Researcher: A tyrosine on a helix marks this site on a DUF924 domain-containing protein from Alphaproteobacteria. The binder is a nanobody, numbered sequentially rather than by an antibody scheme.

The target is: MSDVIERVLGFWFLPPEKTDADAAREIWFTSDPEFDCEVAERFMADYKKARRCRYDDLGQTAIGSVVLVIMLDQFPRNLFRGSAQAFATDARAREVADRALANGFDRELGTWQRMFLYLPFEHSEGFADQERSVALFTELGHAETLKYAISHRDIIQQFGRFPTRNAALGRINTAEERKFLKDFSEF

The starting nanobody is: QVQLQESGGGLVQPGSSLRLSCAASGFTFSDYDMHWVRQAPGKGPEWVSSILSFPEAKNYATSVKGRFSISRDNPSKTLYLQMNSLRPEDSAVYYCAAGIFDPFNEGLGRLDYRGQGTQVTVSS

Modelled complex:
């Protein structure tokens, strides 16, 4: 198993002997500056390699594909909060996930590994990708994560994009997006 | 009919603690992410804290992190906010809200329901 696979799995999912197979790790759903610093300290160099396509061979296996997706989809969100860089490799993460699914790799994975493999579609501003996301999370059979997939699909159905990204991406809000964003002054 | 009813507010001294409660009815409480939002006189609403329905991950505004603790009890359909080390700056009407909090999109969410609010006043 490659060194980066072991380091990412052990960090993101914890070592197998410490894993609760059905537990969701709360840190994945928490914005925590200390965790973000730890991602940067351990994996900034690996993210830069992944961005430069130096890890594309990881996509040849089920677990390698999950690791590469986490590096391209998740780590930028920890590393570059509030910046366009947080989204810069989303399309590449979708390509890795698409090939993994075409090869049937998700059938080899546990529930939470499958969730992270599917998240690139949930993060897409393309409606077809959102429909695929809802189908994938429906197959996952985990009702709570499916509600988030549906929420993302509904936002793209309404606006064609995620309004909360507009500031980071230098996009001008529409009047309807300004109304949506004002429901919570910081959301 | 959906209802969110906040209680537990009051007038307290700086450094005191209060525990806010929000009793929910008319919707499936365990399906919703729950939120506390506050509004001081002359200011816009300010998000305070959220707790997801699953996992019960908790998020806090920087101004309250370490002092406030959010929790929920799904069987009793009740949301809580434990507020410790209260400051005059915490004085506001506190609202309970139900909706979807999305940590992957930096808190992108939809508010479906909001309560009537409970007043918290911290005066030196």
């Amino acid at each position: 198993m490659s060194d980066v696979i072991e380091r990412v799995l052990g960090f993101w999912f914890l070592p197998p002997e410490k894993t609760d197979a059905d537990a969701a790790r709360e840190i994945w759903f928490t914005s925590d500056p200390e965790f973000d610093c730890e991602v940067a300290e351990r994996f900034m160099a690996d993210y830069k390699k992944a961005r430069r396509c130096r890890y594309d061979d990881l996509g040849q296996t089920a677990i390698g594909s999950v690791v590469l997706v986490i590096m391209l989809d998740q780590f930028p969100r920890n590393l570059f909060r509030g910046s366009a860089q947080a989204f810069a490799t989303d399309a590449r993460a979708r390509e890795v996930a698409d090939r993994a699914l075409a090869n049937g790799f998700d059938r080899e994975l546990g529930t939470w590994q499958r969730m992270f493999l599917y998240l690139p579609f949930e993060h897409s501003e393309g409606f077809a990708d959102q429909e695929r996301s809802v189908a994938l999370f429906t197959e996952l059979g985990h009702a709570e994560t499916l509600k988030y997939a549906i929420s993302h699909r509904d936002i793209i159905q309404q606006f064609g994009r995620f309004p909360t990204r507009n500031a980071a991406l230098g996009r001008i809000n529409t009047a309807e997006e300004r109304k949506f964003l004002k429901d919570f002054s910081e959301f | 009919q959906v209802q969110l009813q906040e209680s537990g507010g009051g007038l307290v001294q700086p450094g005191s603690s209060l525990r806010l409660s929000c009793a929910a009815s008319g919707f499936t409480f365990s399906d919703y992410d729950m939120h506390w939002v506050r509004q001081a006189p002359g200011k816009g609403p300010e998000w305070v804290s959220s707790i997801l329905s699953f996992p019960e991950a908790k998020n806090y505004a920087t101004s309250v992190k370490g002092r406030f603790s959010i929790s929920r009890d799904n069987p009793s359909k009740t949301l809580y906010l434990q507020m410790n080390s209260l400051r005059p700056e915490d004085s506001a009407v506190y609202y309970c809200a139900a909706g979807i909090f999305d940590p992957f999109n930096e808190g992108l969410g939809r508010l479906d329901y909001r309560g009537q609010g409970t007043q918290v006043t911290v005066s030196s």

Modeller: Every structure and binding effect here comes from computation, not measurement. Each variant is compared with its parent, the best design so far.

Researcher: Any binding benefit from the nanobody replacements Leu52→Phe and Leu111→Met?

Modeller: None; they're a predicted liability. Position 52 in CDR2 still meets target Phe29, and 111 in CDR3 still meets target Phe184, so the contacts don't explain the decline.

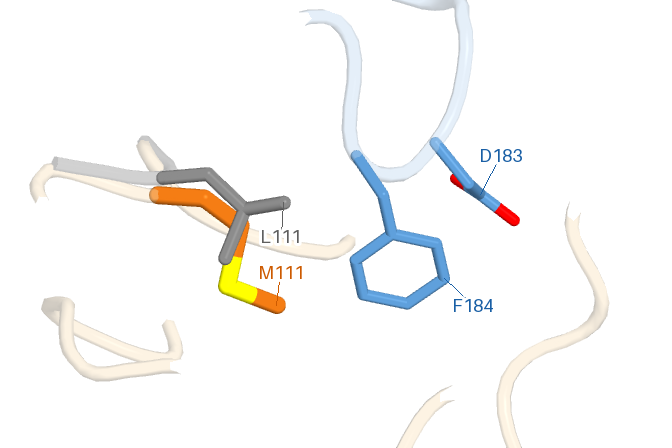
Binder Leu111→Met beside target Asp183 and Phe184, with the old side chain gray, the new orange and target residues blue. Throughout, dashed lines are the polar contacts of just the one model drawn; the description keeps to bonds found in a majority of the models.

Researcher: Does Leu52→Phe with Pro103→Phe strengthen or weaken the complex?

Modeller: Weakens it, as modelled. Both positions keep touching target Phe29, and CDR3 adds contacts elsewhere. Extra rings may crowd that spot, or CDR3 may miss proline's rigidity.

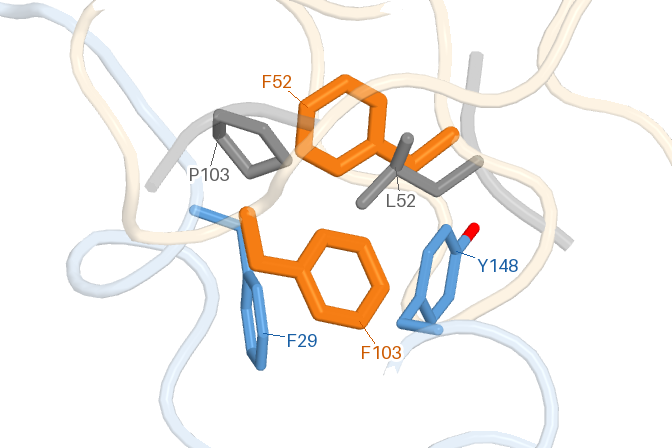
Binder Pro103→Phe and Leu52→Phe with target Phe29 and Tyr148.

Researcher: Would I regret ordering Tyr32→Val with Leu108→Asp?

Modeller: Probably; predicted binding is far worse, with no reliable placement on the target. Tyr32 in CDR1 only grazes target Lys147, but Leu108 in CDR3 nestles among target Ile155, Phe162, Thr164 and Phe180. A charge in that greasy patch is the likelier culprit.

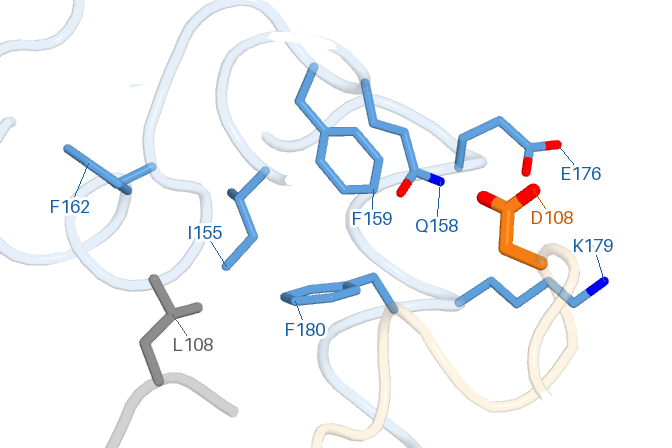
Binder Leu108→Asp, overlaid on the parent's pose, near target Ile155, Phe162 and Phe180.

Researcher: Would Ser53→Leu and Pro55→Leu tighten or loosen the grip?

Modeller: Tighten it, in the prediction, so both carry forward. In CDR2, Ser53 skims target Lys147 and Tyr148, whereas Leu53 rests against Glu144. Position 55 keeps target Ala24 and trades Glu26 and Phe29 for Arg25. Binder Lys58 gains a backbone hydrogen bond to target Glu26, suggesting the loop resettles.

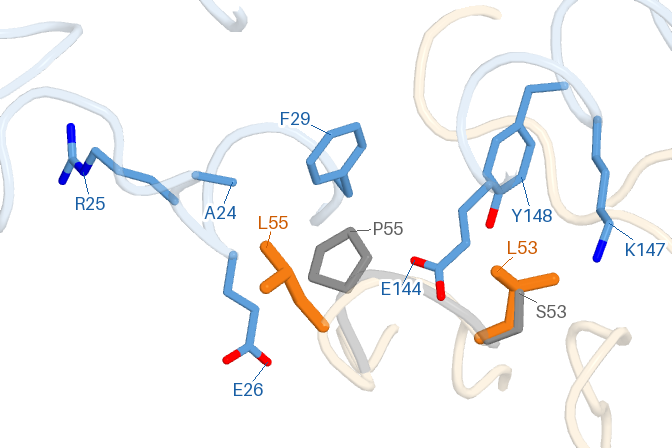
Binder Pro55→Leu and Ser53→Leu with target Ala24, Arg25 and Glu144.

Researcher: Do Leu53→Lys and Asn105→Thr bring any benefit?

Modeller: None; they're a large computed liability. Lys53 exchanges contact with target Glu144 for a hydrogen bond to Tyr148. In CDR3, Asn105 brushes target residues including Arg77, His123 and Arg165, while threonine reaches only Arg77. These modest shifts hardly explain such a drop.

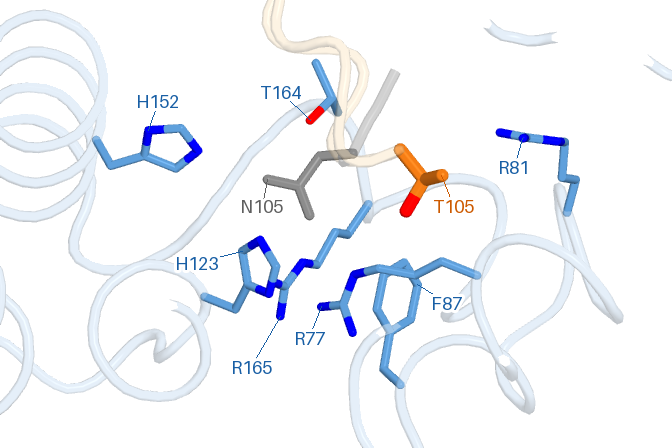
Binder Asn105→Thr with target Arg77, His123 and Arg165.

Researcher: Is the complex stronger or weaker with Asp31→Glu and Glu56→Arg?

Modeller: Weaker, by prediction. Either acid at CDR1 position 31 forms a salt bridge with target Lys147, and CDR2 position 56 stays at the fringe of target Glu26. The contacts offer no clear cause.

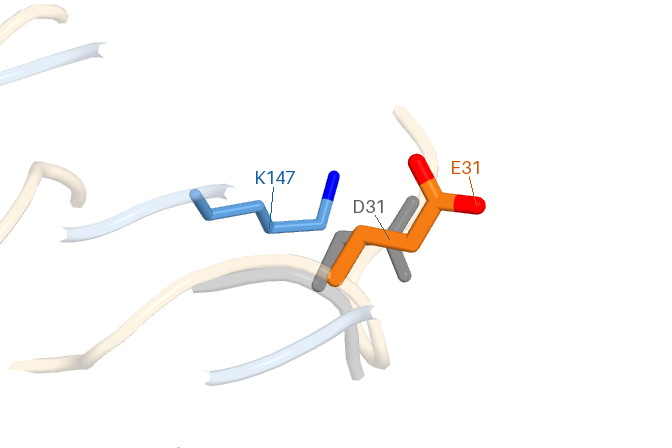
Binder Asp31→Glu beside target Lys147.

Researcher: Is Asp33→Phe with Asp112→Trp an order I'd regret?

Modeller: Probably; expect far worse binding, and no dependable bound structure emerges. Asp33 in CDR1 lies against target Tyr148 and hydrogen-bonds to it, while Asp112 in CDR3 has no lasting partner. Phenylalanine cannot supply that bond, though either bulky replacement could be responsible.

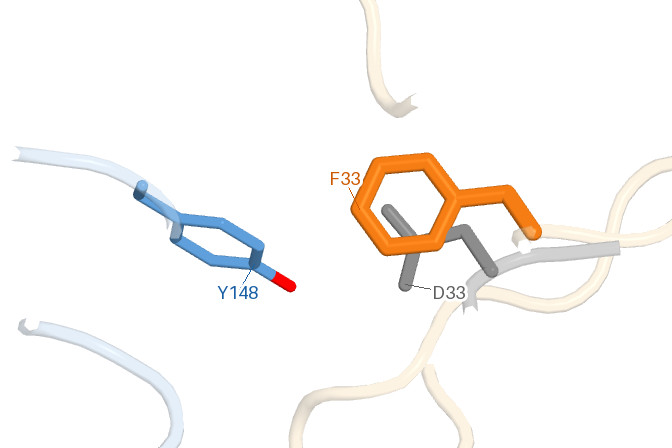
Binder Asp33→Phe beside target Tyr148.

Researcher: Tighter or looser with Asp31→Gly and Asp112→Tyr?

Modeller: Looser, as computed. Glycine gives up the packing and salt bridge with target Lys147 for a backbone hydrogen bond, and position 112 still finds no steady partner. The lost charge pair may contribute.

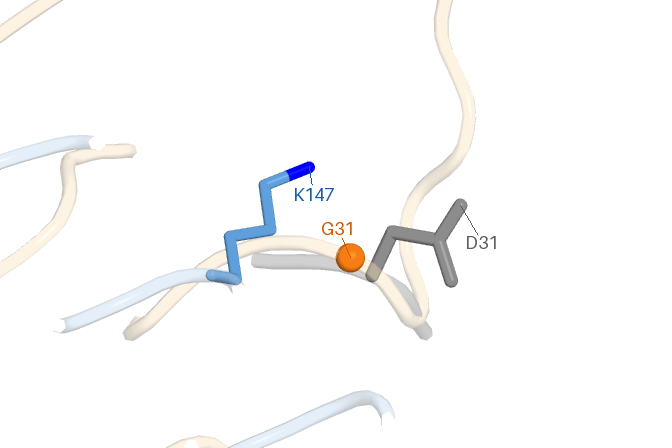
Binder Asp31→Gly beside target Lys147.

Researcher: Anything to gain from Asp33→Asn and Leu108→Ile?

Modeller: No, predicted binding falls. Asn33 still hydrogen-bonds to target Tyr148 but no longer lies against it. Position 108 moves from grazing target Thr164 to contacting Phe184 and Phe187, while binder Arg110 loses its hydrogen bond to target Gln158. Even these conservative replacements seem to disturb the fit.

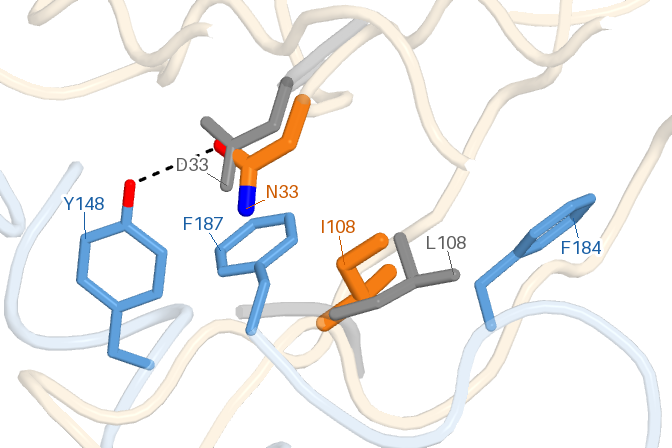
Binder Leu108→Ile and Asp33→Asn with target Tyr148, Phe184 and Phe187.

Researcher: Do Phe54→Trp and Leu55→Glu strengthen or weaken the complex?

Modeller: Weaken it greatly, in the model. The larger CDR2 ring stays among target Phe29, Trp112 and His142. Glu55, however, abandons leucine's contacts with target Ala24 and Arg25 and just reaches Glu144. Lost packing and neighbouring negative charges could hurt, as could tryptophan's bulk.

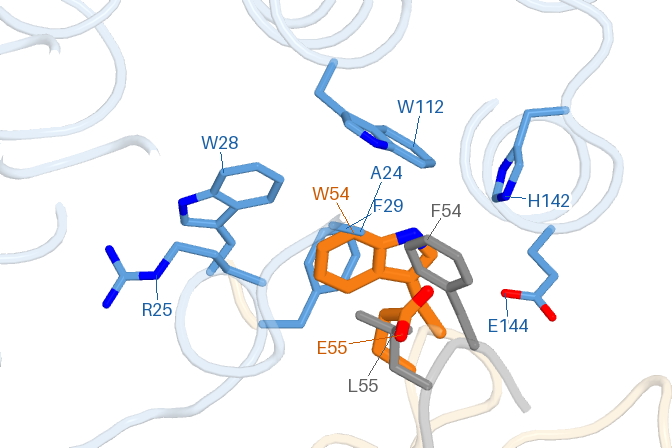
Binder Phe54→Trp and Leu55→Glu with target Ala24, Phe29, Trp112 and Glu144.

Researcher: Would I regret Phe54→Ile with Gly109→Leu?

Modeller: No, predicted binding improves, and this becomes the parent. Ile54 keeps target Phe29 and Trp112, exchanging Ala24, His142 and Glu144 for Tyr148. In CDR3, Leu109 reaches target His152 and Phe162, where glycine has no stable contact. Covering more nonpolar surface plausibly helps, but neither replacement is tested alone.

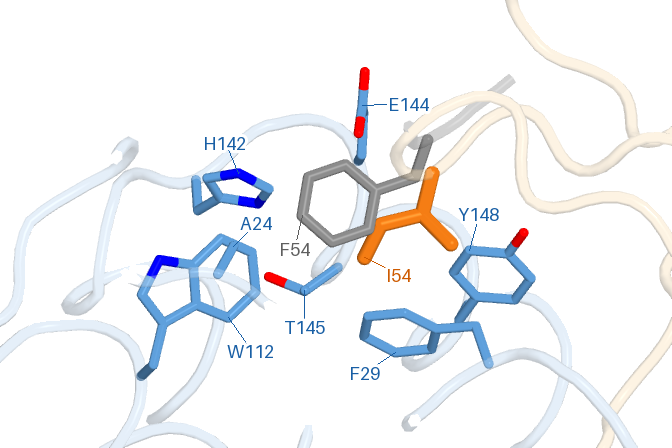
Binder Phe54→Ile with target Phe29, Trp112 and Tyr148.

Researcher: Would Leu53→Ser and Asn105→Ile tighten or loosen the hold?

Modeller: Loosen it, the prediction says. In this parent Asn105 hydrogen-bonds to target His152 and Arg165; isoleucine makes no lasting contact. Ser53 swaps packing against target Glu144 and Tyr148 for a hydrogen bond to Lys147. Losing the amide is a plausible cost.

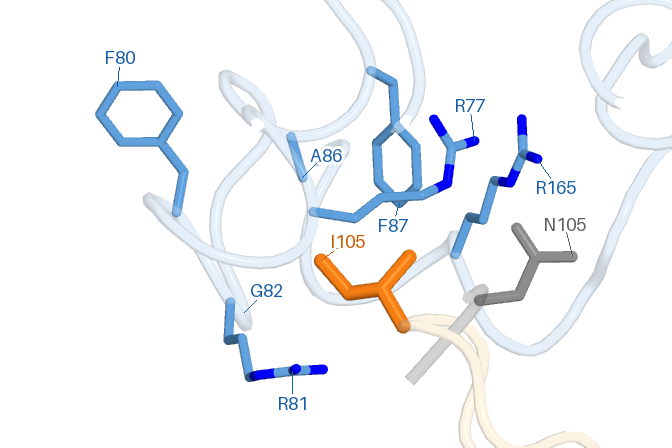
Binder Asn105→Ile with target Arg77, Phe87 and Arg165.

Researcher: Any benefit from Asn59→Tyr and Asn105→Leu?

Modeller: None; they're a major predicted liability. Leu105 leans on target His152 and Phe162 without asparagine's hydrogen bonds. In CDR2, Tyr59 keeps the bond to the target backbone at Phe29 but loses that at Ser31. Binder Asp33 also releases target Tyr148. Added packing apparently cannot repay these polar losses.

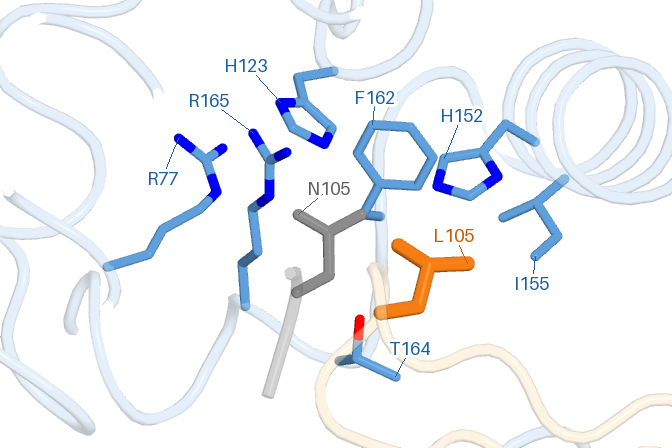
Binder Asn105→Leu with target His152, Phe162 and Arg165.

Researcher: Does Leu53→Ser with Ile100→Phe strengthen or weaken the complex?

Modeller: Strengthens it, as modelled, and both are kept. Phe100 in CDR3 retains isoleucine's contacts with target Tyr148 and Ser151 and adds Lys147. Ser53 gives up leucine's packing and merely skims the target. The ring's broader reach may outweigh that, along with binder Asp31's lost salt bridge and Asp33's lost hydrogen bond, though its contribution isn't isolated.

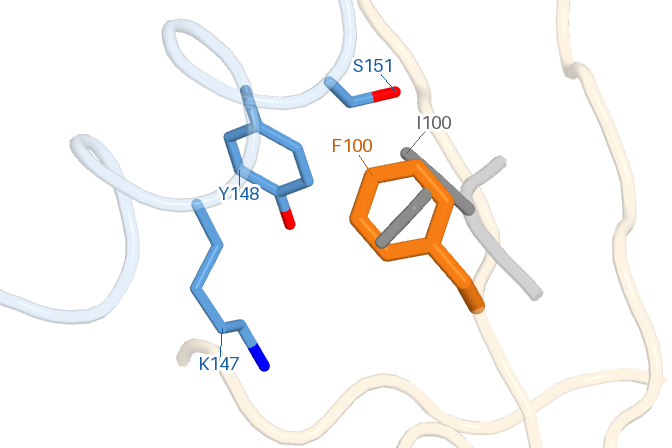
Binder Ile100→Phe with target Lys147, Tyr148 and Ser151.

Researcher: And would I regret ordering Glu106→Asn with Leu111→Val?

Modeller: Probably; computed binding gets worse. In CDR3, Glu106 lies against target Phe87 and Thr164, whereas asparagine hydrogen-bonds to target Ser31. Val111 keeps target Phe184 but loses Phe187. The shorter side chains may leave too much surface uncovered.

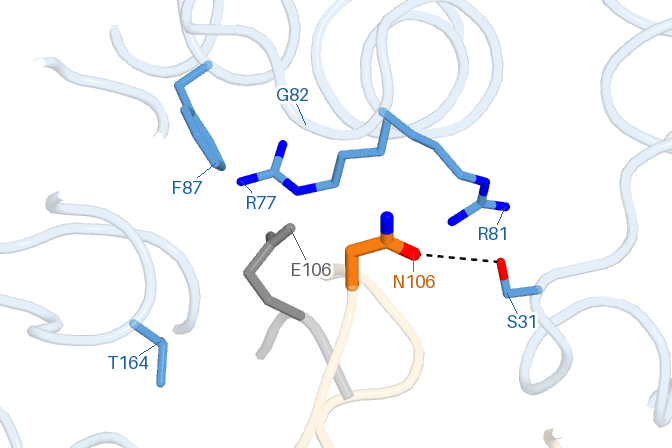
Binder Glu106→Asn with target Ser31, Phe87 and Thr164.

Researcher: Which design ranks highest overall?

Modeller: The one carrying Phe54→Ile, Pro55→Leu, Ile100→Phe and Gly109→Leu, with serine back at 53. It has a confidently modelled interface and is predicted to bind far better than the start.

Its sequence is: QVQLQESGGGLVQPGSSLRLSCAASGFTFSDYDMHWVRQAPGKGPEWVSSILSILEAKNYATSVKGRFSISRDNPSKTLYLQMNSLRPEDSAVYYCAAGFFDPFNEGLLRLDYRGQGTQVTVSS

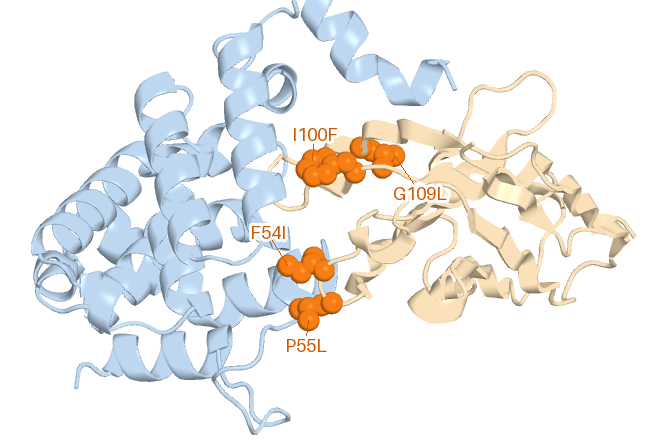
The final complex, with the target pale blue, the binder pale orange and side chains that differ from the start as orange spheres.

Researcher: So what does this target want from a binder?

Modeller: The predictions favor nonpolar coverage of its aromatic residues, though paired replacements make each position's preference an inference. In CDR2, Ile54 and Leu55 cover target Phe29. In CDR3, Phe100, Pro103 and Phe104 gather around target Tyr148, while leucines at 108, 109 and 111 cover target Phe180, Phe184 and Phe187.

They also favor keeping the binder's polar partners: Asn59 for the target backbone, Asp102 and Asn105 around target His152 and Thr164, Glu106 alongside target Phe87, and the aspartates at 31 and 33. They argue against acids at binder positions 55 and 108, extra rings at 33, 52 and 103, a shorter side chain at 111, and trading Asn105 for threonine, isoleucine or leucine.